Interviewer: A methionine on the target sits against several residues of the starting nanobody. What are we looking at?

Designer: The target is an archaeal HK97 gp10 family phage protein, possibly one domain of it. All structures and binding effects here are computed by a model, not measured.

Interviewer: The target sequence is MYNWEDRVFRYGRGKIMISAETFRDAYRIIKESARNGNYIYYSEVMDKLKRLGHRKINRGTIGGIVGEVSIMVANSTNPSVYPSAIVVKKNSIEPGKGFWGLDRGTNPPSMVPPDKRREALSEYQETVFSRVDEW

The starting nanobody, numbered sequentially along its chain, is QVQLVESGGGLVQAGGSLRLSCAASGFTISNYSMHWYRQAPGKEREWVAAISRDGSTTHYADSVKGRFTISRDNAKNTVYLQMNSLKPEDTAVYYCNVDGWDGSGNYFDYWGQGTQVTVSA

Predicted complex (target, then binder):
Amino acid sequence: MYNWEDRVFRYGRGKIMISAETFRDAYRIIKESARNGNYIYYSEVMDKLKRLGHRKINRGTIGGIVGEVSIMVANSTNPSVYPSAIVVKKNSIEPGKGFWGLDRGTNPPSMVPPDKRREALSEYQETVFSRVDEW
Amino acid sequence: QVQLVESGGGLVQAGGSLRLSCAASGFTISNYSMHWYRQAPGKEREWVAAISRDGSTTHYADSVKGRFTISRDNAKNTVYLQMNSLKPEDTAVYYCNVDGWDGSGNYFDYWGQGTQVTVSA
């Protein structure tokens, strides 16, 4: 059970508060996709969050929202699981650049050498699917 | 304003040593992993080393393993690159980089201006 908290995101020169419920629902959306063995696009996560009534969901905030989900899960799993590894760019199985800035957990993406990232990504994604009952 | 300022570059003979510094301002480096990159003339920028937030884990490009050491002093908000047994192929502009989250949903990908290292035969 995760204790989600409100977060203040810095968006350009301003601040945007994202509610704990937004992170919880992003987590549930990603977990459902993982249970089904499916990658999910950033656009699909955004659309589902909007349908649930969440505000401030856009291309500027979605990366931070899914990143926060990964930070929470990574801090609570050992070895760490990073669910945002399966949140991918359209026409790709690759997450956005922000995935490689995740700097929490036991094997953080931020410490993966750039030339090893493609191989490492496959392993991160595999653990999201194979360990879905653990996170 | 986020700023990374590299220093300590210069001209050195092969086999020599240099210590680079990267002084950060506008953010606290203790919240981030930190990186060194380099770019030789006419080549793509290449990754050199990374260090975790508390300094407990380091990684190096194969070309520099055993010769270079990345370190940090979070109290001084500074990252270092100790370069030993320098070779002419280490000649490049060296860049400090932060690429990560600050725990509030912000993502940084910020670079310093670089410092020139030239290794003569």

Where do they meet?

Designer: The binder's CDR2 surrounds that methionine, Met111, while CDR1 reaches the target's Asp103 and Ser110. In CDR3, Trp101 lies on the target's helical Gly63, Gly64 and Gly101.

Interviewer: What does the candidate Ala50Gln/Gly105Leu do?

Designer: The modelled interaction gets weaker, with no reliable pose. The binder's Ala50 originally rests against Met111, and Gly105 grazes the target's Phe9 and Gly64. Either larger side chain might crowd the interface.

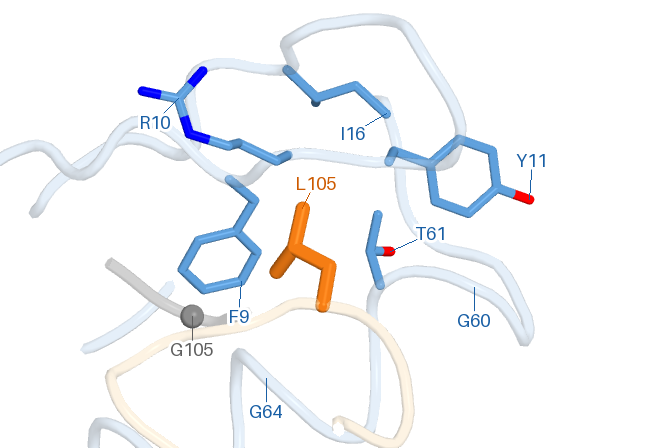
Gly105Leu overlaid on the earlier pose near target Phe9 and Gly64, with the old side chain gray, the new orange and target residues blue. Dashes in these pictures mark polar contacts in a single prediction; the text goes by what most predictions agree on, which may be fewer bonds.

Interviewer: And Tyr32Asn/Tyr107Asp?

Designer: It also weakens the modelled interaction, leaving the pose uncertain. CDR1's Tyr32 brushes the target's Asp103, and CDR3's Tyr107 covers its Gly98. Losing an aromatic surface could matter at either position.

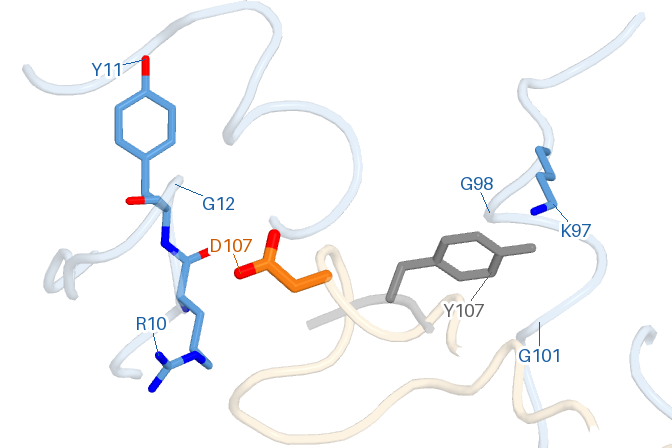
Tyr107Asp near target Lys97 and Gly98.

Interviewer: What about Gly103Arg/Asn106Gln in CDR3?

Designer: The modelled interaction gets much stronger, making this the running best. Where glycine hardly touches anything, Arg103 reaches the target's Ile71 and Arg7 and forms a salt bridge with Glu68. Gln106 gives up asparagine's hydrogen bond to the target's Arg10 backbone, but the binder's Ser104 gains one. The binder's Asp109 loses its salt bridge to Lys97. This candidate alone cannot apportion the credit.

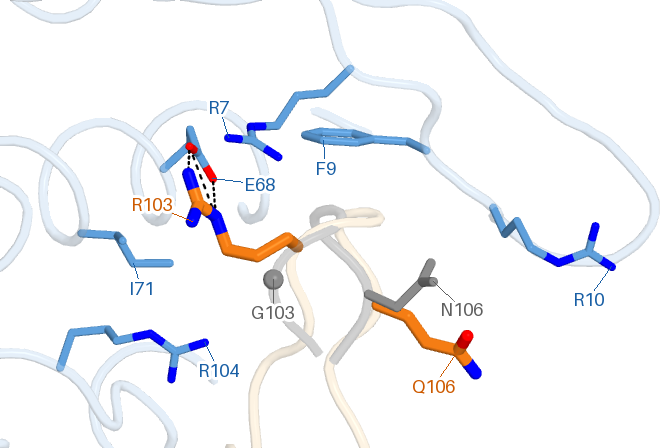
Gly103Arg/Asn106Gln with target Arg7, Arg10, Glu68 and Ile71.

Interviewer: How does Asn31His fare on that background?

Designer: It strengthens the modelled interaction and joins the running best. Both CDR1 residues bond to the target's Arg104 through their backbone, so the local contact explains little. Elsewhere, the binder's Arg103 trades its Glu68 salt bridge for a backbone hydrogen bond to Arg7, and Asp109 regains Lys97.

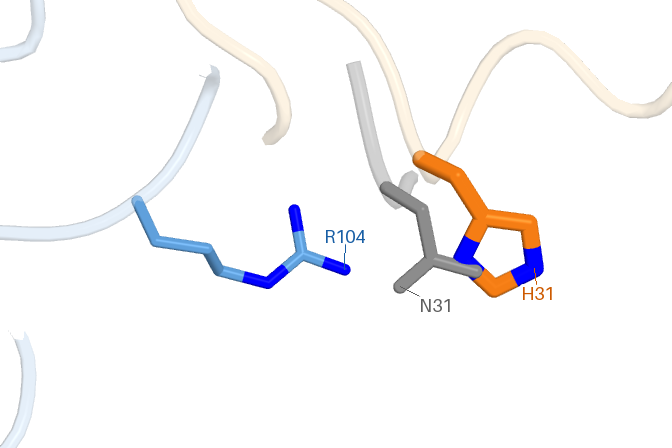
Asn31His beside target Arg104.

Interviewer: What happens with Ala50Gln alone?

Designer: The modelled interaction gets much weaker, and no dependable pose emerges. Alanine's methyl group meets the target's Met111, and a longer, polar side chain probably fits poorly there.

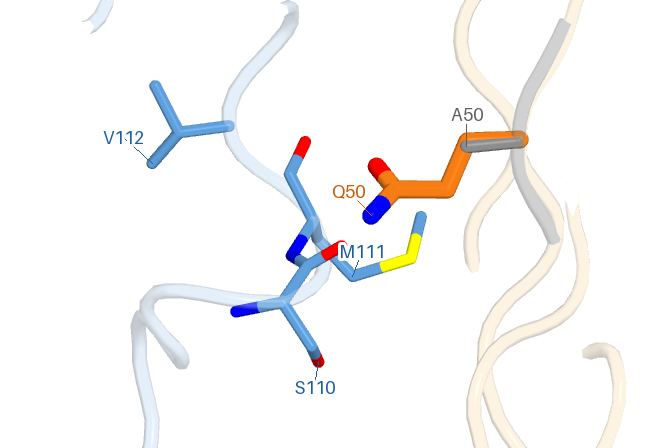
Ala50Gln overlaid on the earlier pose near target Met111.

Interviewer: And Arg53Lys in CDR2?

Designer: A much weaker modelled interaction, again without a trustworthy pose. Arg53 lies against the target's Asp103 and Arg104 and hydrogen-bonds to the Asp103 backbone. Lysine keeps the charge, so charge alone evidently isn't enough.

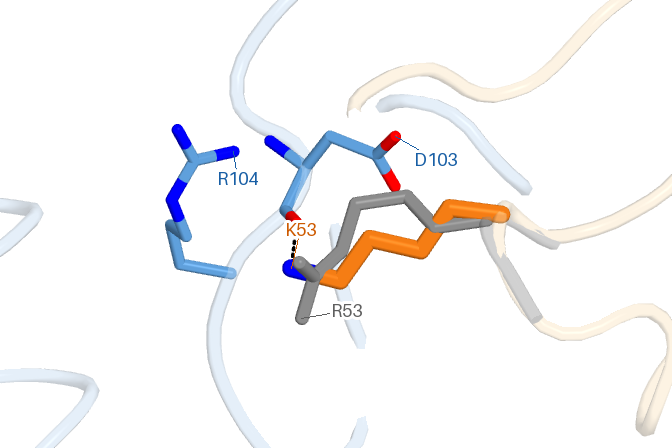
Arg53Lys beside target Asp103 and Arg104.

Interviewer: What does Arg103Tyr do?

Designer: It weakens the modelled interaction sharply. The binder's backbone hydrogen bond to Arg7 disappears, and tyrosine only skims the target's Arg104. I infer that a stiff ring holds this stretch of CDR3 less well against the target's strand.

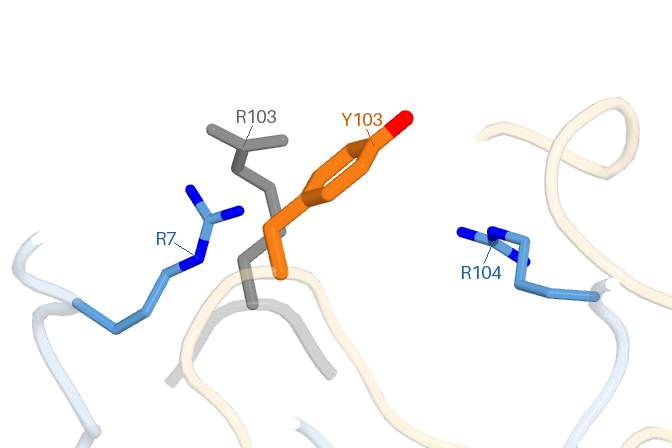
Arg103Tyr with target Arg7 and Arg104.

Interviewer: How about Ala50Arg?

Designer: The modelled interaction becomes far weaker, and the binder cannot be placed reliably. As with glutamine, a long polar side chain replaces a methyl against the target's Met111, suggesting little spare room.

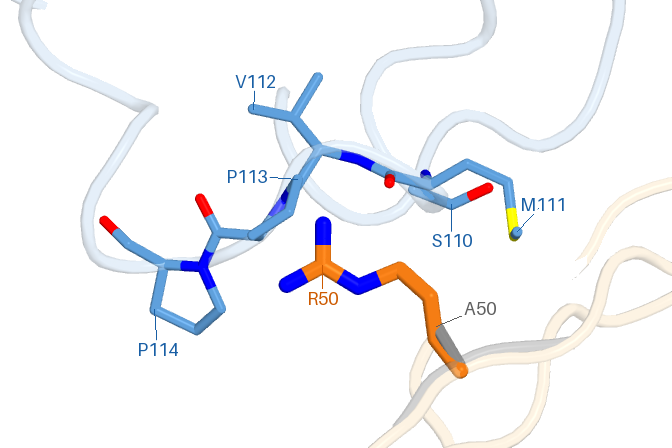
Ala50Arg overlaid on the earlier pose near target Ser110 and Met111.

Interviewer: And Tyr32Gln/Tyr107Phe?

Designer: That gives a much weaker modelled interaction. Gln32 scarcely reaches the target's Asp103, which Tyr32 now packs against, and the binder's neighbouring Ser33 loses both hydrogen bonds to it. Phe107 keeps the target's Gly98 but loses Lys97, and the binder's Trp101 shifts off Gly63. Either edit could be responsible.

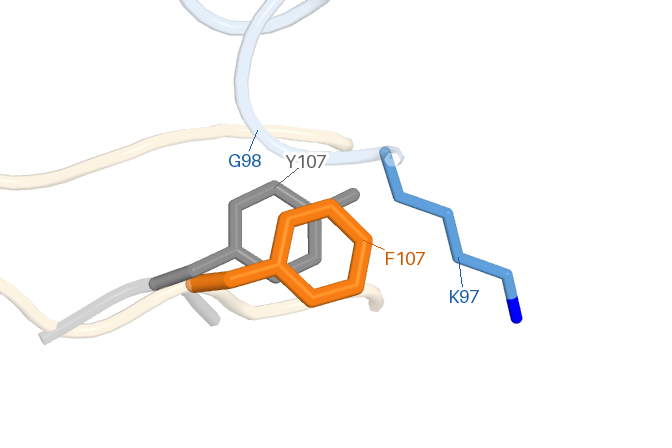
Tyr107Phe with target Lys97 and Gly98.

Interviewer: What comes of Ser33Asn in CDR1?

Designer: The modelled interaction weakens greatly. Serine hydrogen-bonds to the target's Asp103 and Ser110. Asparagine keeps Ser110 but loses both bonds to Asp103, and the binder's Arg53 stops packing there too. A compact hydroxyl seems suited to bridging the two.

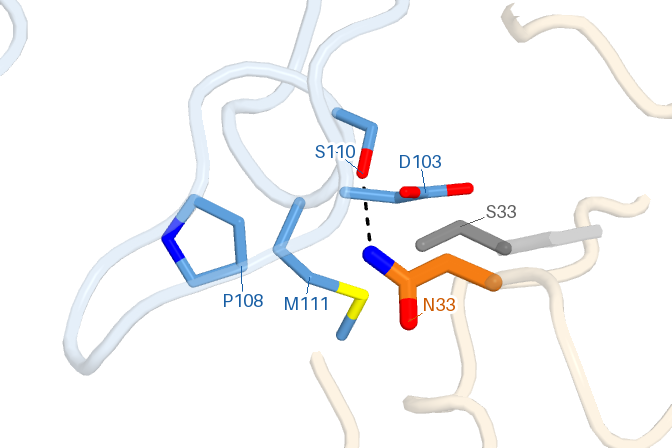
Ser33Asn among target Asp103, Ser110 and Met111.

Interviewer: What about the reversal Gln106Asn?

Designer: It makes the modelled interaction much weaker. Asparagine exchanges glutamine's packing on the target's Arg10 for a hydrogen bond to its backbone, while the binder's Asp102 loses a salt bridge to that arginine. Glutamine therefore counts on this background, perhaps through its longer reach.

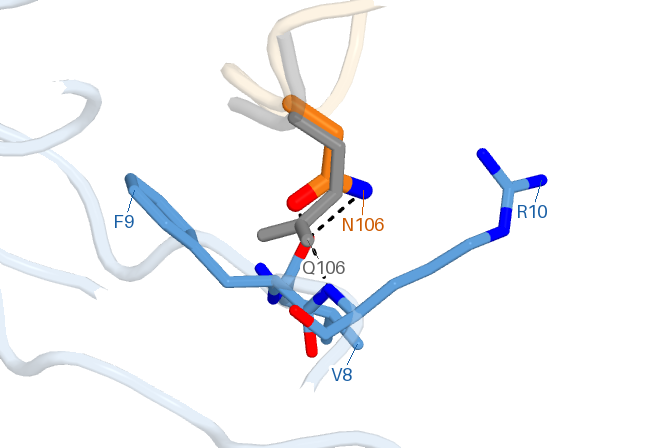
Gln106Asn near target Arg10, with the old binder overlaid on the new pose.

Interviewer: And Arg53Asn/Asp99Asn?

Designer: The modelled interaction is essentially unchanged, and the running best stays. Asn53 gives up arginine's hydrogen bond and packing at the target's Asp103, but also removes a positive charge beside its Arg104, which might compensate. CDR3 position 99 makes only glancing contacts either way. The contacts don't settle why this pair is tolerated when lysine at 53 isn't.

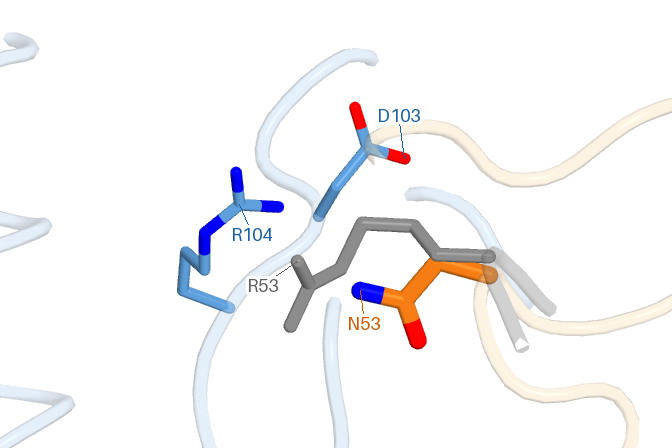
Arg53Asn beside target Asp103 and Arg104.

Interviewer: What does Ser104Glu bring to CDR3?

Designer: A stronger modelled interaction, so it enters the running best. Glutamate keeps serine's backbone pairing with the target's Arg10, adds packing on Phe9 and Lys15, and forms salt bridges with Arg10 and Lys15. Its negative charge plausibly complements this basic patch.

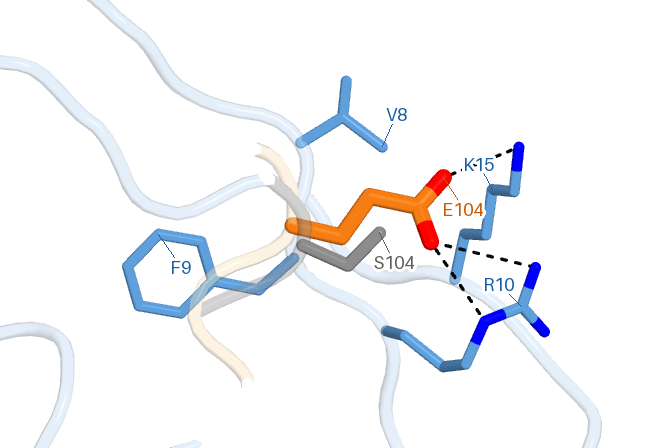
Ser104Glu with target Phe9, Arg10 and Lys15.

Interviewer: How does Asp99Arg fare?

Designer: The modelled interaction holds about steady, and the edit isn't kept. Aspartate only brushes the target around Lys97 and Gly101, while arginine approaches its like-charged Arg117. Tolerating a charge reversal suggests this position contributes little.

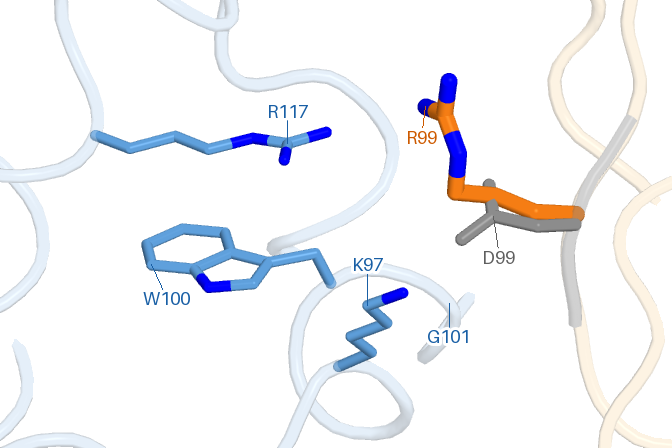
Asp99Arg near target Lys97, Gly101 and Arg117.

Interviewer: And His31Tyr/Gly100Thr?

Designer: The modelled interaction gets far weaker. Tyr31 retains the backbone bond to the target's Arg104, and Thr100 gains a hydrogen bond to its Gly101 backbone. The binder's Ser33 loses packing on Ser110, but the contacts hardly explain so large a drop.

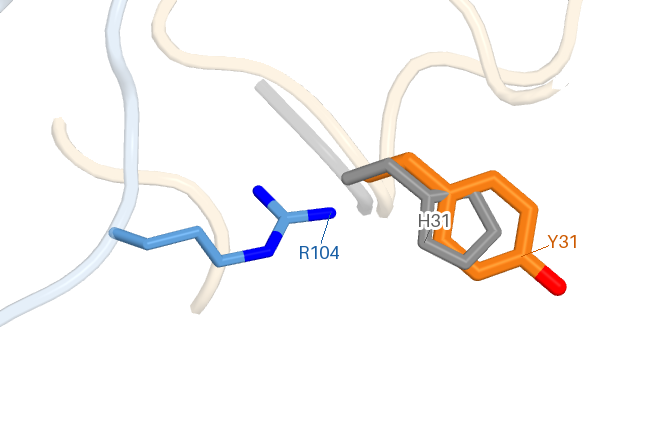
His31Tyr beside target Arg104.

Interviewer: What about Gly100Tyr/Gly105Ala?

Designer: The modelled interaction is greatly weakened, with no credible pose. The binder's Gly100 grazes the target's Gly101 and Asp103, and Gly105 its Phe9 and Gly64. These glycines may give CDR3 clearance or flexibility, though neither is edited alone.

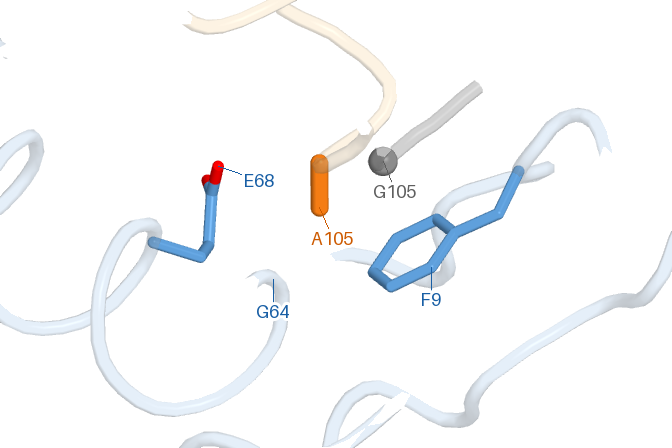
Gly105Ala near target Phe9, Gly64 and Glu68.

Interviewer: And Ser33Thr/Ala50Arg?

Designer: Much weaker again for the modelled interaction, and the pose is unresolved. Both original residues touch the target's Met111. Ala50Arg is already damaging alone, so threonine's own effect remains unknown.

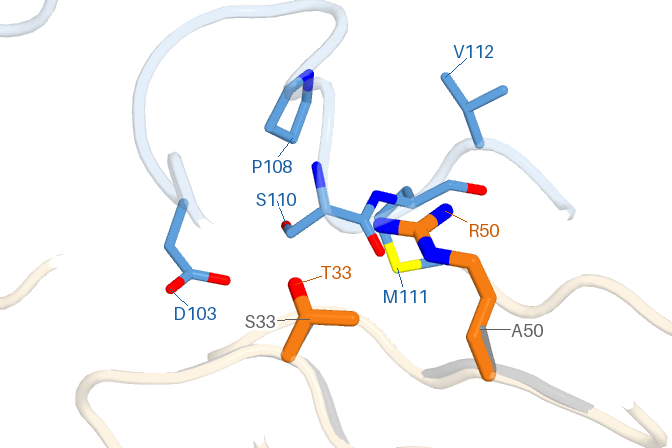
Ser33Thr/Ala50Arg overlaid on the earlier pose near target Asp103, Ser110 and Met111.

Interviewer: Which design comes out best overall?

Designer: The one carrying Asn31His/Gly103Arg/Ser104Glu/Asn106Gln, with a confidently predicted interface and a much stronger modelled interaction than the start. Its sequence is QVQLVESGGGLVQAGGSLRLSCAASGFTISHYSMHWYRQAPGKEREWVAAISRDGSTTHYADSVKGRFTISRDNAKNTVYLQMNSLKPEDTAVYYCNVDGWDREGQYFDYWGQGTQVTVSA

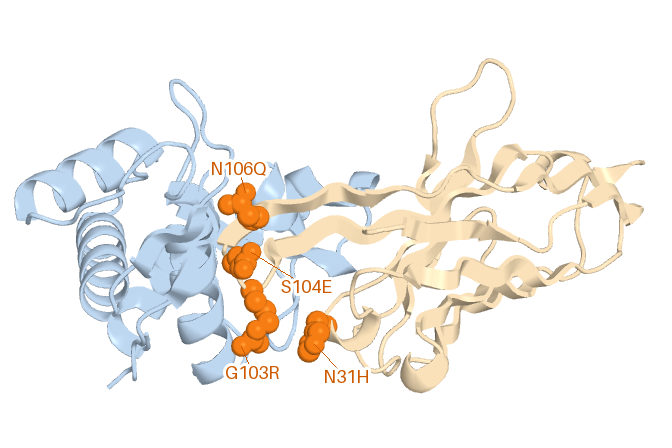
The final complex, with the target pale blue, the binder pale orange and side chains that differ from the start as orange spheres.

Interviewer: So what does this target want from a binder?

Designer: The predictions favor a CDR3 fitted to the target's strand: Arg103 bonding through its backbone to Arg7, an acidic Glu104 meeting Arg10 and Lys15, and Gln106 lying along Arg10. The binder's aromatic Trp101 and Tyr107 cover helical glycines, and framework Tyr37 and Trp47 meet the target's Pro114. In CDR1, the predictions favor His31 beside the target's Arg104 and a small Ser33 bridging Asp103 and Ser110, while CDR2 needs a compact Ala50 against Met111.

They argue against long polar side chains at binder position 50, asparagine at 33 or 106, lysine at 53 and tyrosine at 103. On the weaker evidence of paired edits, they also favor keeping Tyr32, Tyr107, Gly100 and Gly105.